A binder for this site on a putative acetyltransferase from Bacillota faces a mixed chemical problem. Aromatic and aliphatic side chains lie among many carboxylates, so covering the greasy surface also means finding partners for charges that would otherwise stay in water. All structures and binding outcomes here come from computational prediction, and none has been measured.

The target sequence: MSIYIESVDSFNINEVKNLKIAKKQFHFIETITDCLNEAMKSSQWHPIAIYKGNIVVGFAIYGCFGENKETWIDRILIDEQHQRKGYGREAMKLLINLVLNKYDINTIYLSIVRNNDIARALYEELGFRYTSIDDLNGELIFKYNKH

The starting minibinder, of 76 residues: MKYEITKRRAIIPPRFSRRSIRFSLGGRSFIFRYNEERKVFSLYHDGYVYEAEGDESEAAEVLAELLDAVLEEIER

Each step mutates the working design, the best binder up to that point, and is judged against it.

## Step 1: Positions 13 and 49

For binding to the target, P13->F with V49->R is predicted to be detrimental. Binder loop residue P13 rests on target W72 and D135, and strand residue V49 on target L136. The variant has no reliable pose. Added bulk or a charge beside leucine could be responsible.

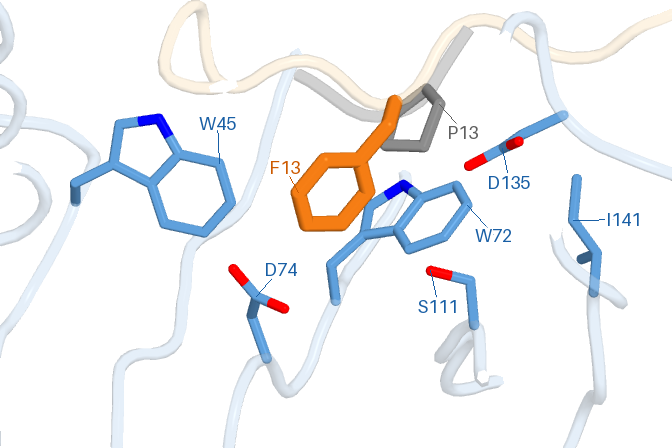
P13->F near target W72 and D135, with the old side chain gray, the new one orange and target residues blue. In every panel, a dashed line is a polar contact in that particular model; the text goes by what most predictions agree on, which may be fewer bonds.

## Step 2: Positions 11, 13 and 16

One would expect the I11->L, P13->E, F16->M variant to bind more weakly than the working design. Binder I11 lies against target I133 and I141, while F16 only grazes target E30. The modelled placement becomes uncertain. Glutamate near target D135 may be repelled, though no mutation is isolated.

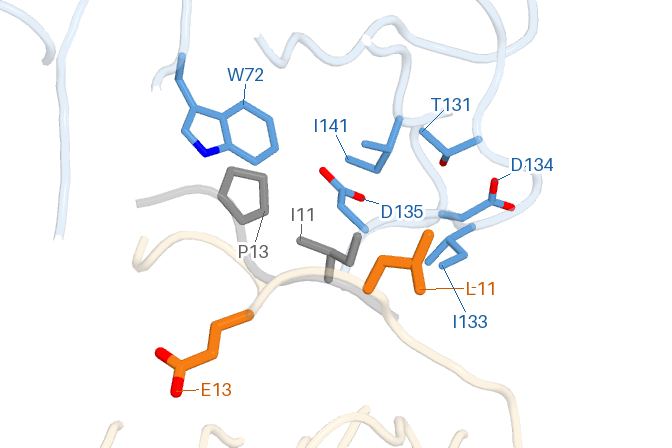
I11->L and P13->E, overlaid on the earlier pose, near target W72, I133 and D135.

## Step 3: Positions 8 and 14

The R8->M, P14->S variant is a weaker predicted binder. Binder R8 hydrogen-bonds to the backbone of target D135 and L136, and P14 nestles among target W45, F65 and W72. No clear pose emerges. Methionine cannot donate those bonds, and serine offers aromatic rings little surface.

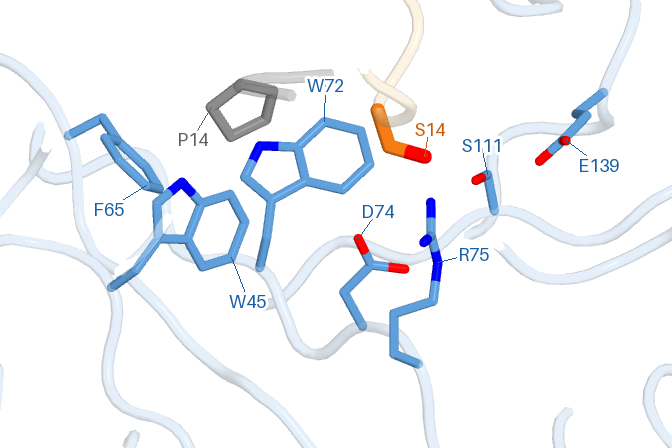
P14->S, overlaid on the earlier pose, near target W45, F65 and W72.

## Step 4: Positions 15, 35 and 49

With R15->F, N35->D and V49->I, the modelled interaction is weakened. Binder R15, in the first helix, forms salt bridges with target D74 and E139; N35 brushes target N137, and V49 meets target L136. The variant docks uncertainly, perhaps because it removes a cation and adds an anion facing an acidic site.

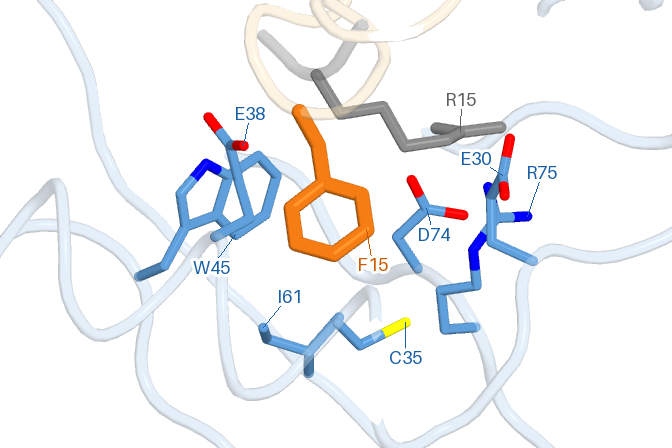
R15->F near target E30, E38, D74 and R75.

## Step 5: Position 8

R8->Q is predicted to be detrimental to binding. This mutation alone leaves the pose unresolved. Glutamine can donate hydrogen bonds, but probably lacks the reach or charge with which arginine holds the backbone of target D135 and L136.

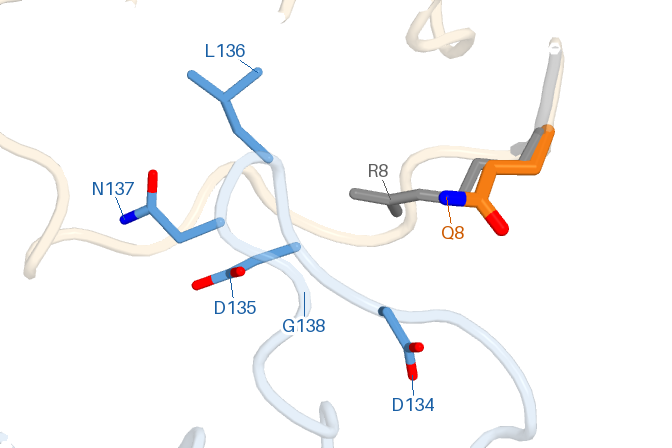
R8->Q, overlaid on the earlier pose, near target D135 and L136.

## Step 6: Positions 8 and 15

One would expect R8->F with R15->E to loosen binding. Again no dependable pose results. Phenylalanine cannot replace the hydrogen bonds of binder R8, and glutamate would bring a like charge toward target D74 and E139.

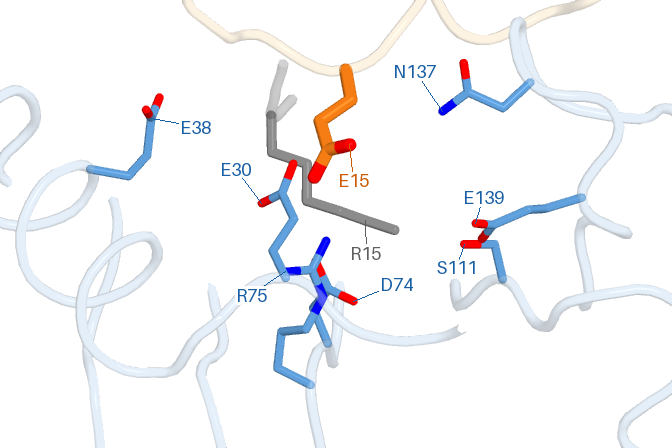
R15->E, overlaid on the earlier pose, near target D74, R75 and E139.

## Step 7: Position 13

The P13->Q variant is predicted to bind about as well as the working design. Glutamine keeps the packing against target W72 and D135 and adds hydrogen bonds to target S111 and D135. These may only repay the cost of shedding water. Proline is evidently replaceable, but stays for now.

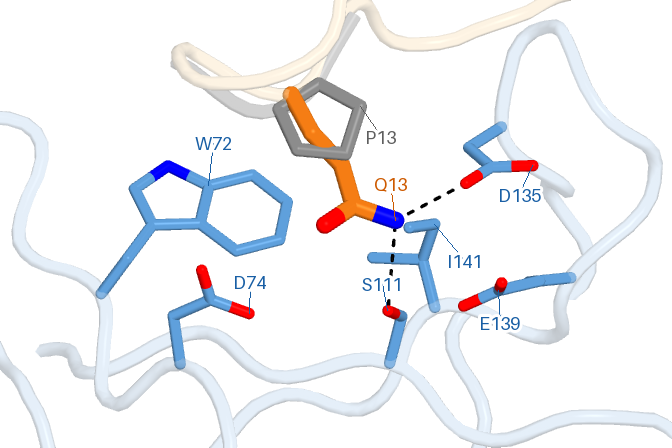
P13->Q near target W72, S111 and D135.

## Step 8: Positions 14 and 16

With P14->V and F16->H, the computed interaction is weakened, and the binder cannot be placed with confidence. Binder F16 has little contact to lose, so suspicion falls on P14, whose ring may fit target W45, F65 and W72 better than serine or valine does.

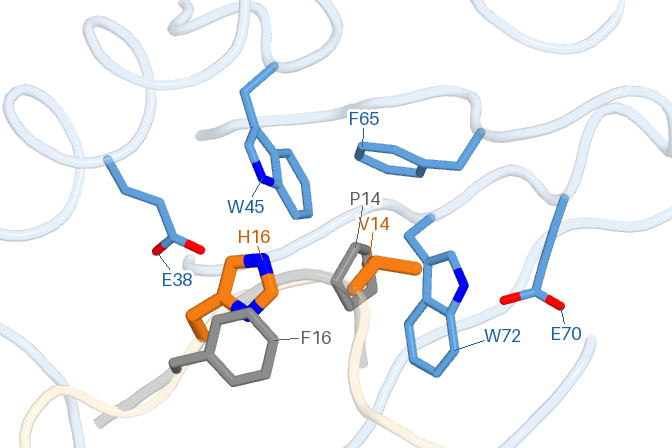
P14->V and F16->H near target E38, W45, F65 and W72.

## Step 9: Positions 16 and 33

For predicted binding, F16->E with R33->Y is beneficial. Binder position 16 moves from grazing target E30 to grazing target E38. On the third strand, Y33 keeps arginine's packing on target L136 and N137 and its hydrogen bond to N137, while binder R9 gains contact with target I133. A ring may suit leucine better than a charge does, but the credit is shared. Both mutations enter the working design.

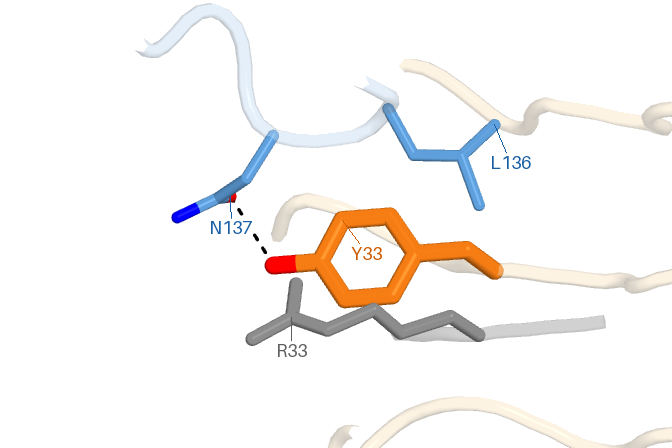
R33->Y beside target L136 and N137.

## Step 10: Positions 11, 13 and 50

One would expect the I11->M, P13->S, Y50->W variant to bind more tightly. Binder M11 trades contacts with target W72 and I133 for E70 and Y109, keeping I141 and the backbone bond to D134. Binder S13 retains only target W72, dropping D135 and I141; position 50 has no steady contact before or after.

Binder E16 now hydrogen-bonds to the target L136 backbone and meets D135 despite their like charges. A more flexible loop may allow this reseating. All three mutations are carried forward.

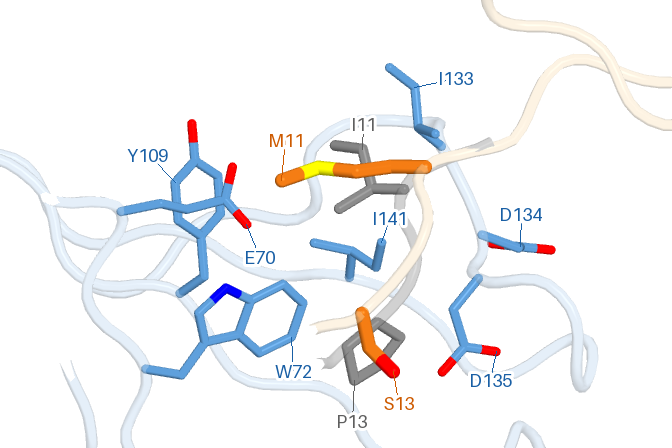
I11->M and P13->S near target E70, W72, Y109 and I141.

## Step 11: Position 11

The M11->W variant is a weaker predicted binder than the working design. Tryptophan keeps methionine's contacts with target E70, Y109, I141 and the D134 backbone, and binder R15 gains packing on target R75. The contacts do not explain the decline.

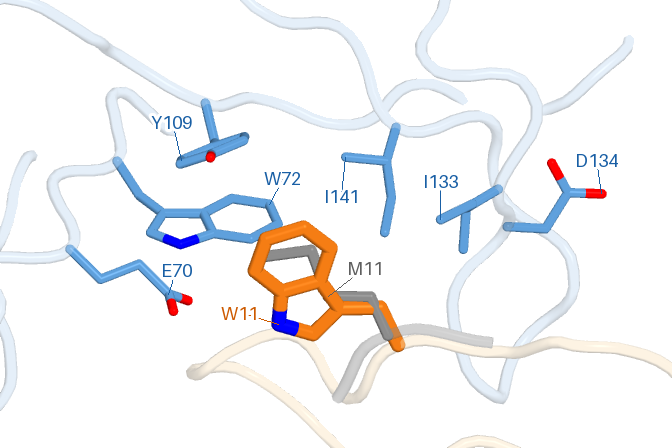
M11->W near target E70, Y109 and I141.

## Step 12: Positions 9 and 13

With R9->H and S13->V, the modelled interaction is greatly weakened. Binder R9 lies along target I133 and S13 against target W72, but the variant finds no credible pose. Histidine's shorter reach or valine's branching could be the cause.

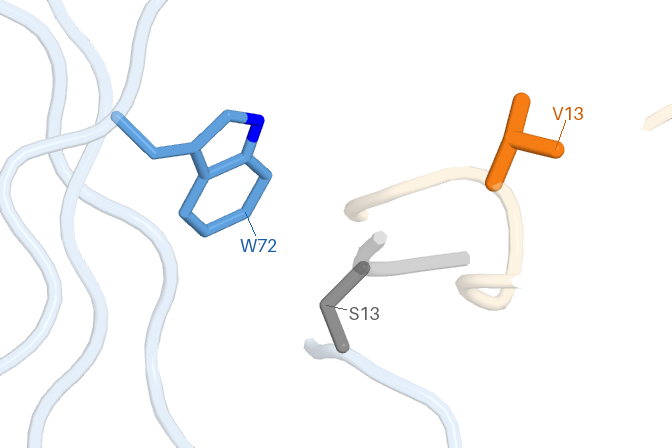
S13->V, overlaid on the earlier pose, beside target W72.

## Step 13: Position 37

E37->S is predicted to benefit binding. Neither side chain at this binder loop position touches the target steadily, though binder R18 gains packing on target E38. Removing a negative charge may help indirectly against an acidic surface. The working design takes S37.

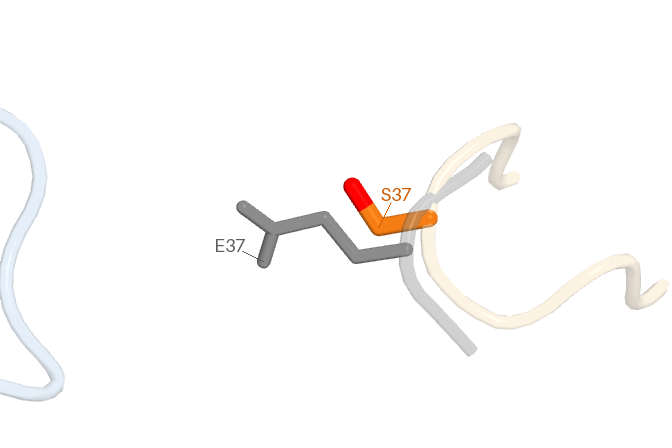
E37->S, with no target residue close enough to draw.

## Step 14: Position 35

One would expect the N35->S variant to bind about as tightly as the working design. Serine preserves the hydrogen bond that asparagine now makes to target N137. Binder R8 swaps a backbone partner, target L136 for D134, and binder S42 touches target L136. Either small polar residue seems adequate, and N35 stays.

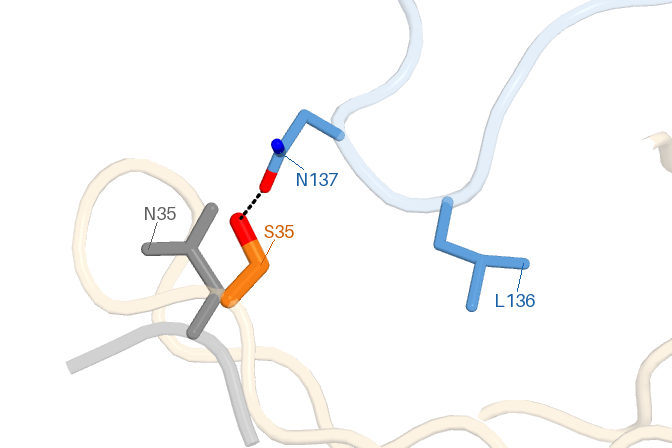
N35->S beside target L136 and N137.

## Step 15: Position 15

The R15->Q variant is a far weaker predicted binder. Binder R15 now forms salt bridges with target E30 and D74 and touches E38, despite nearby target R75. Glutamine hydrogen-bonds to D74 and R75 instead, and binder R19 loses its salt bridge to target E38. Neutral hydrogen bonds apparently cannot replace these ion pairs.

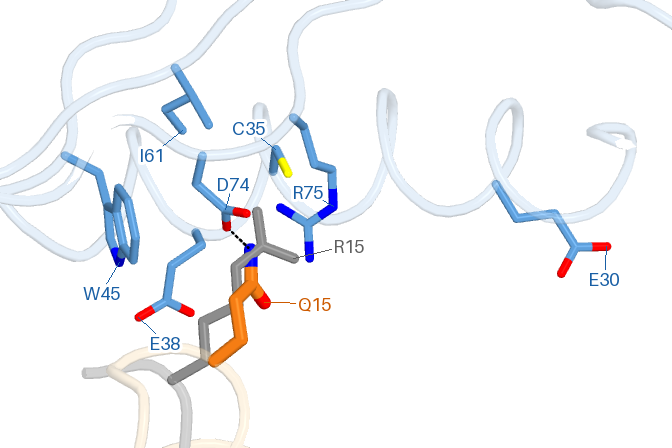
R15->Q near target E30, E38, D74 and R75.

## Step 16: Positions 13, 18 and 38

With S13->K, R18->K and R38->I, the computed interaction is sharply weakened. Binder K13 gains salt bridges to target D74 and E139 and a hydrogen bond to S111, but approaches target R75. Binder K18 loses arginine's salt bridge to target E38 and packing on K41.

Binder I38 gives up hydrogen bonds to the backbone of target L136 and N137, and binder E16 also releases L136. These losses plausibly outweigh the new ion pairs.

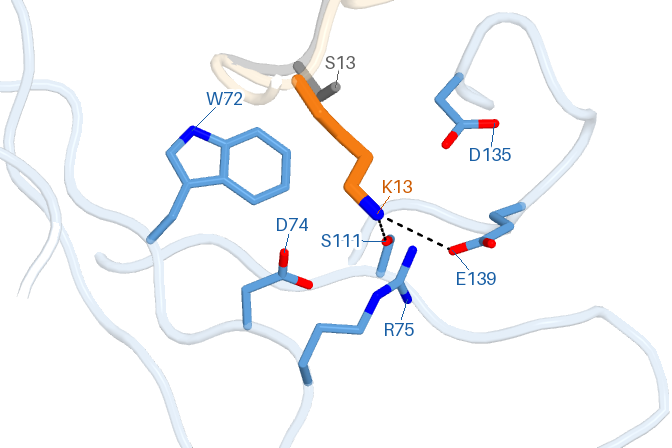
S13->K near target D74, R75, S111 and E139.

## Step 17: Positions 9, 15 and 19

For binding, R9->E with R15->K and R19->D is predicted to be detrimental. Binder E9 still rests on target I133, but K15 keeps its salt bridge to target E30 while losing D74. Binder D19 abandons arginine's salt bridges to target E30 and E38. Poorer charge pairing is the likely cause.

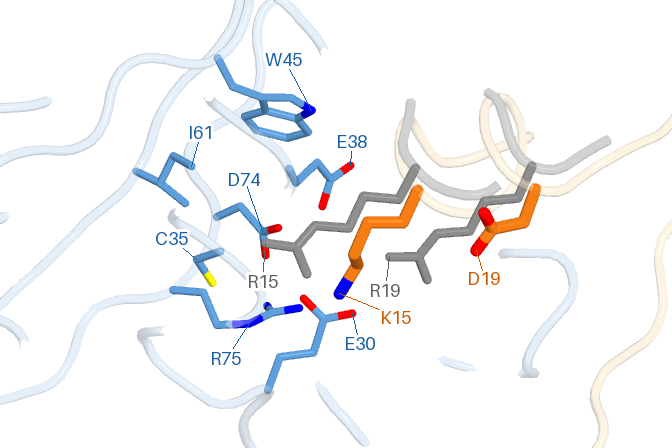
R15->K and R19->D near target E30, E38 and D74.

## What the predictions favor

The best design comes from step 13 and carries I11->M, P13->S, F16->E, R33->Y, E37->S and Y50->W. It is predicted to bind far better than the start, with a confidently modelled interface.

Its sequence: MKYEITKRRAMISPRESRRSIRFSLGGRSFIFYYNESRKVFSLYHDGYVWEAEGDESEAAEVLAELLDAVLEEIER

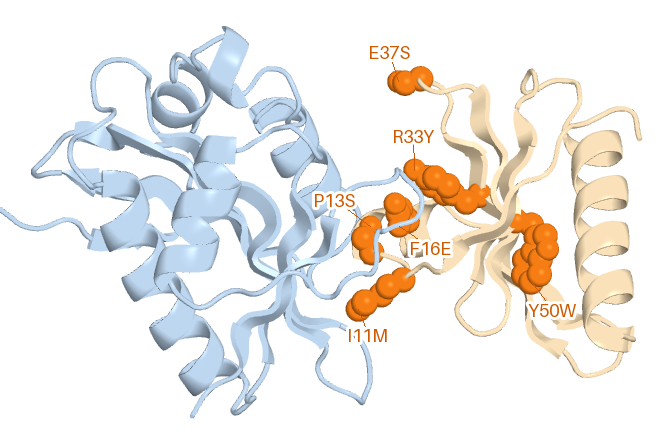
The final complex, with the target pale blue, the binder pale orange and side chains that differ from the start as orange spheres.

The predictions favor arginine at binder position 8, holding the backbone of target D135 and L136, and at 15, pairing with target E30 and D74. Single mutations support both. Binder R18 and R19 facing target E38, and binder R38 on the target loop backbone, also appear worth keeping, although they are changed only in combinations.

For packing, the favored set is binder P14 among the target's aromatic rings, M11 against target Y109 and I141, and I12, Y33 and V49 around target L136. Serine suits binder position 13, where glutamine is also tolerated in the starting design. Asparagine or serine at binder 35 serves target N137.

The predictions argue against tryptophan at binder position 11, and against neutralizing or reversing the interface arginines. Added acids need care, though binder E16 shows that one can be accommodated where it finds hydrogen bonds.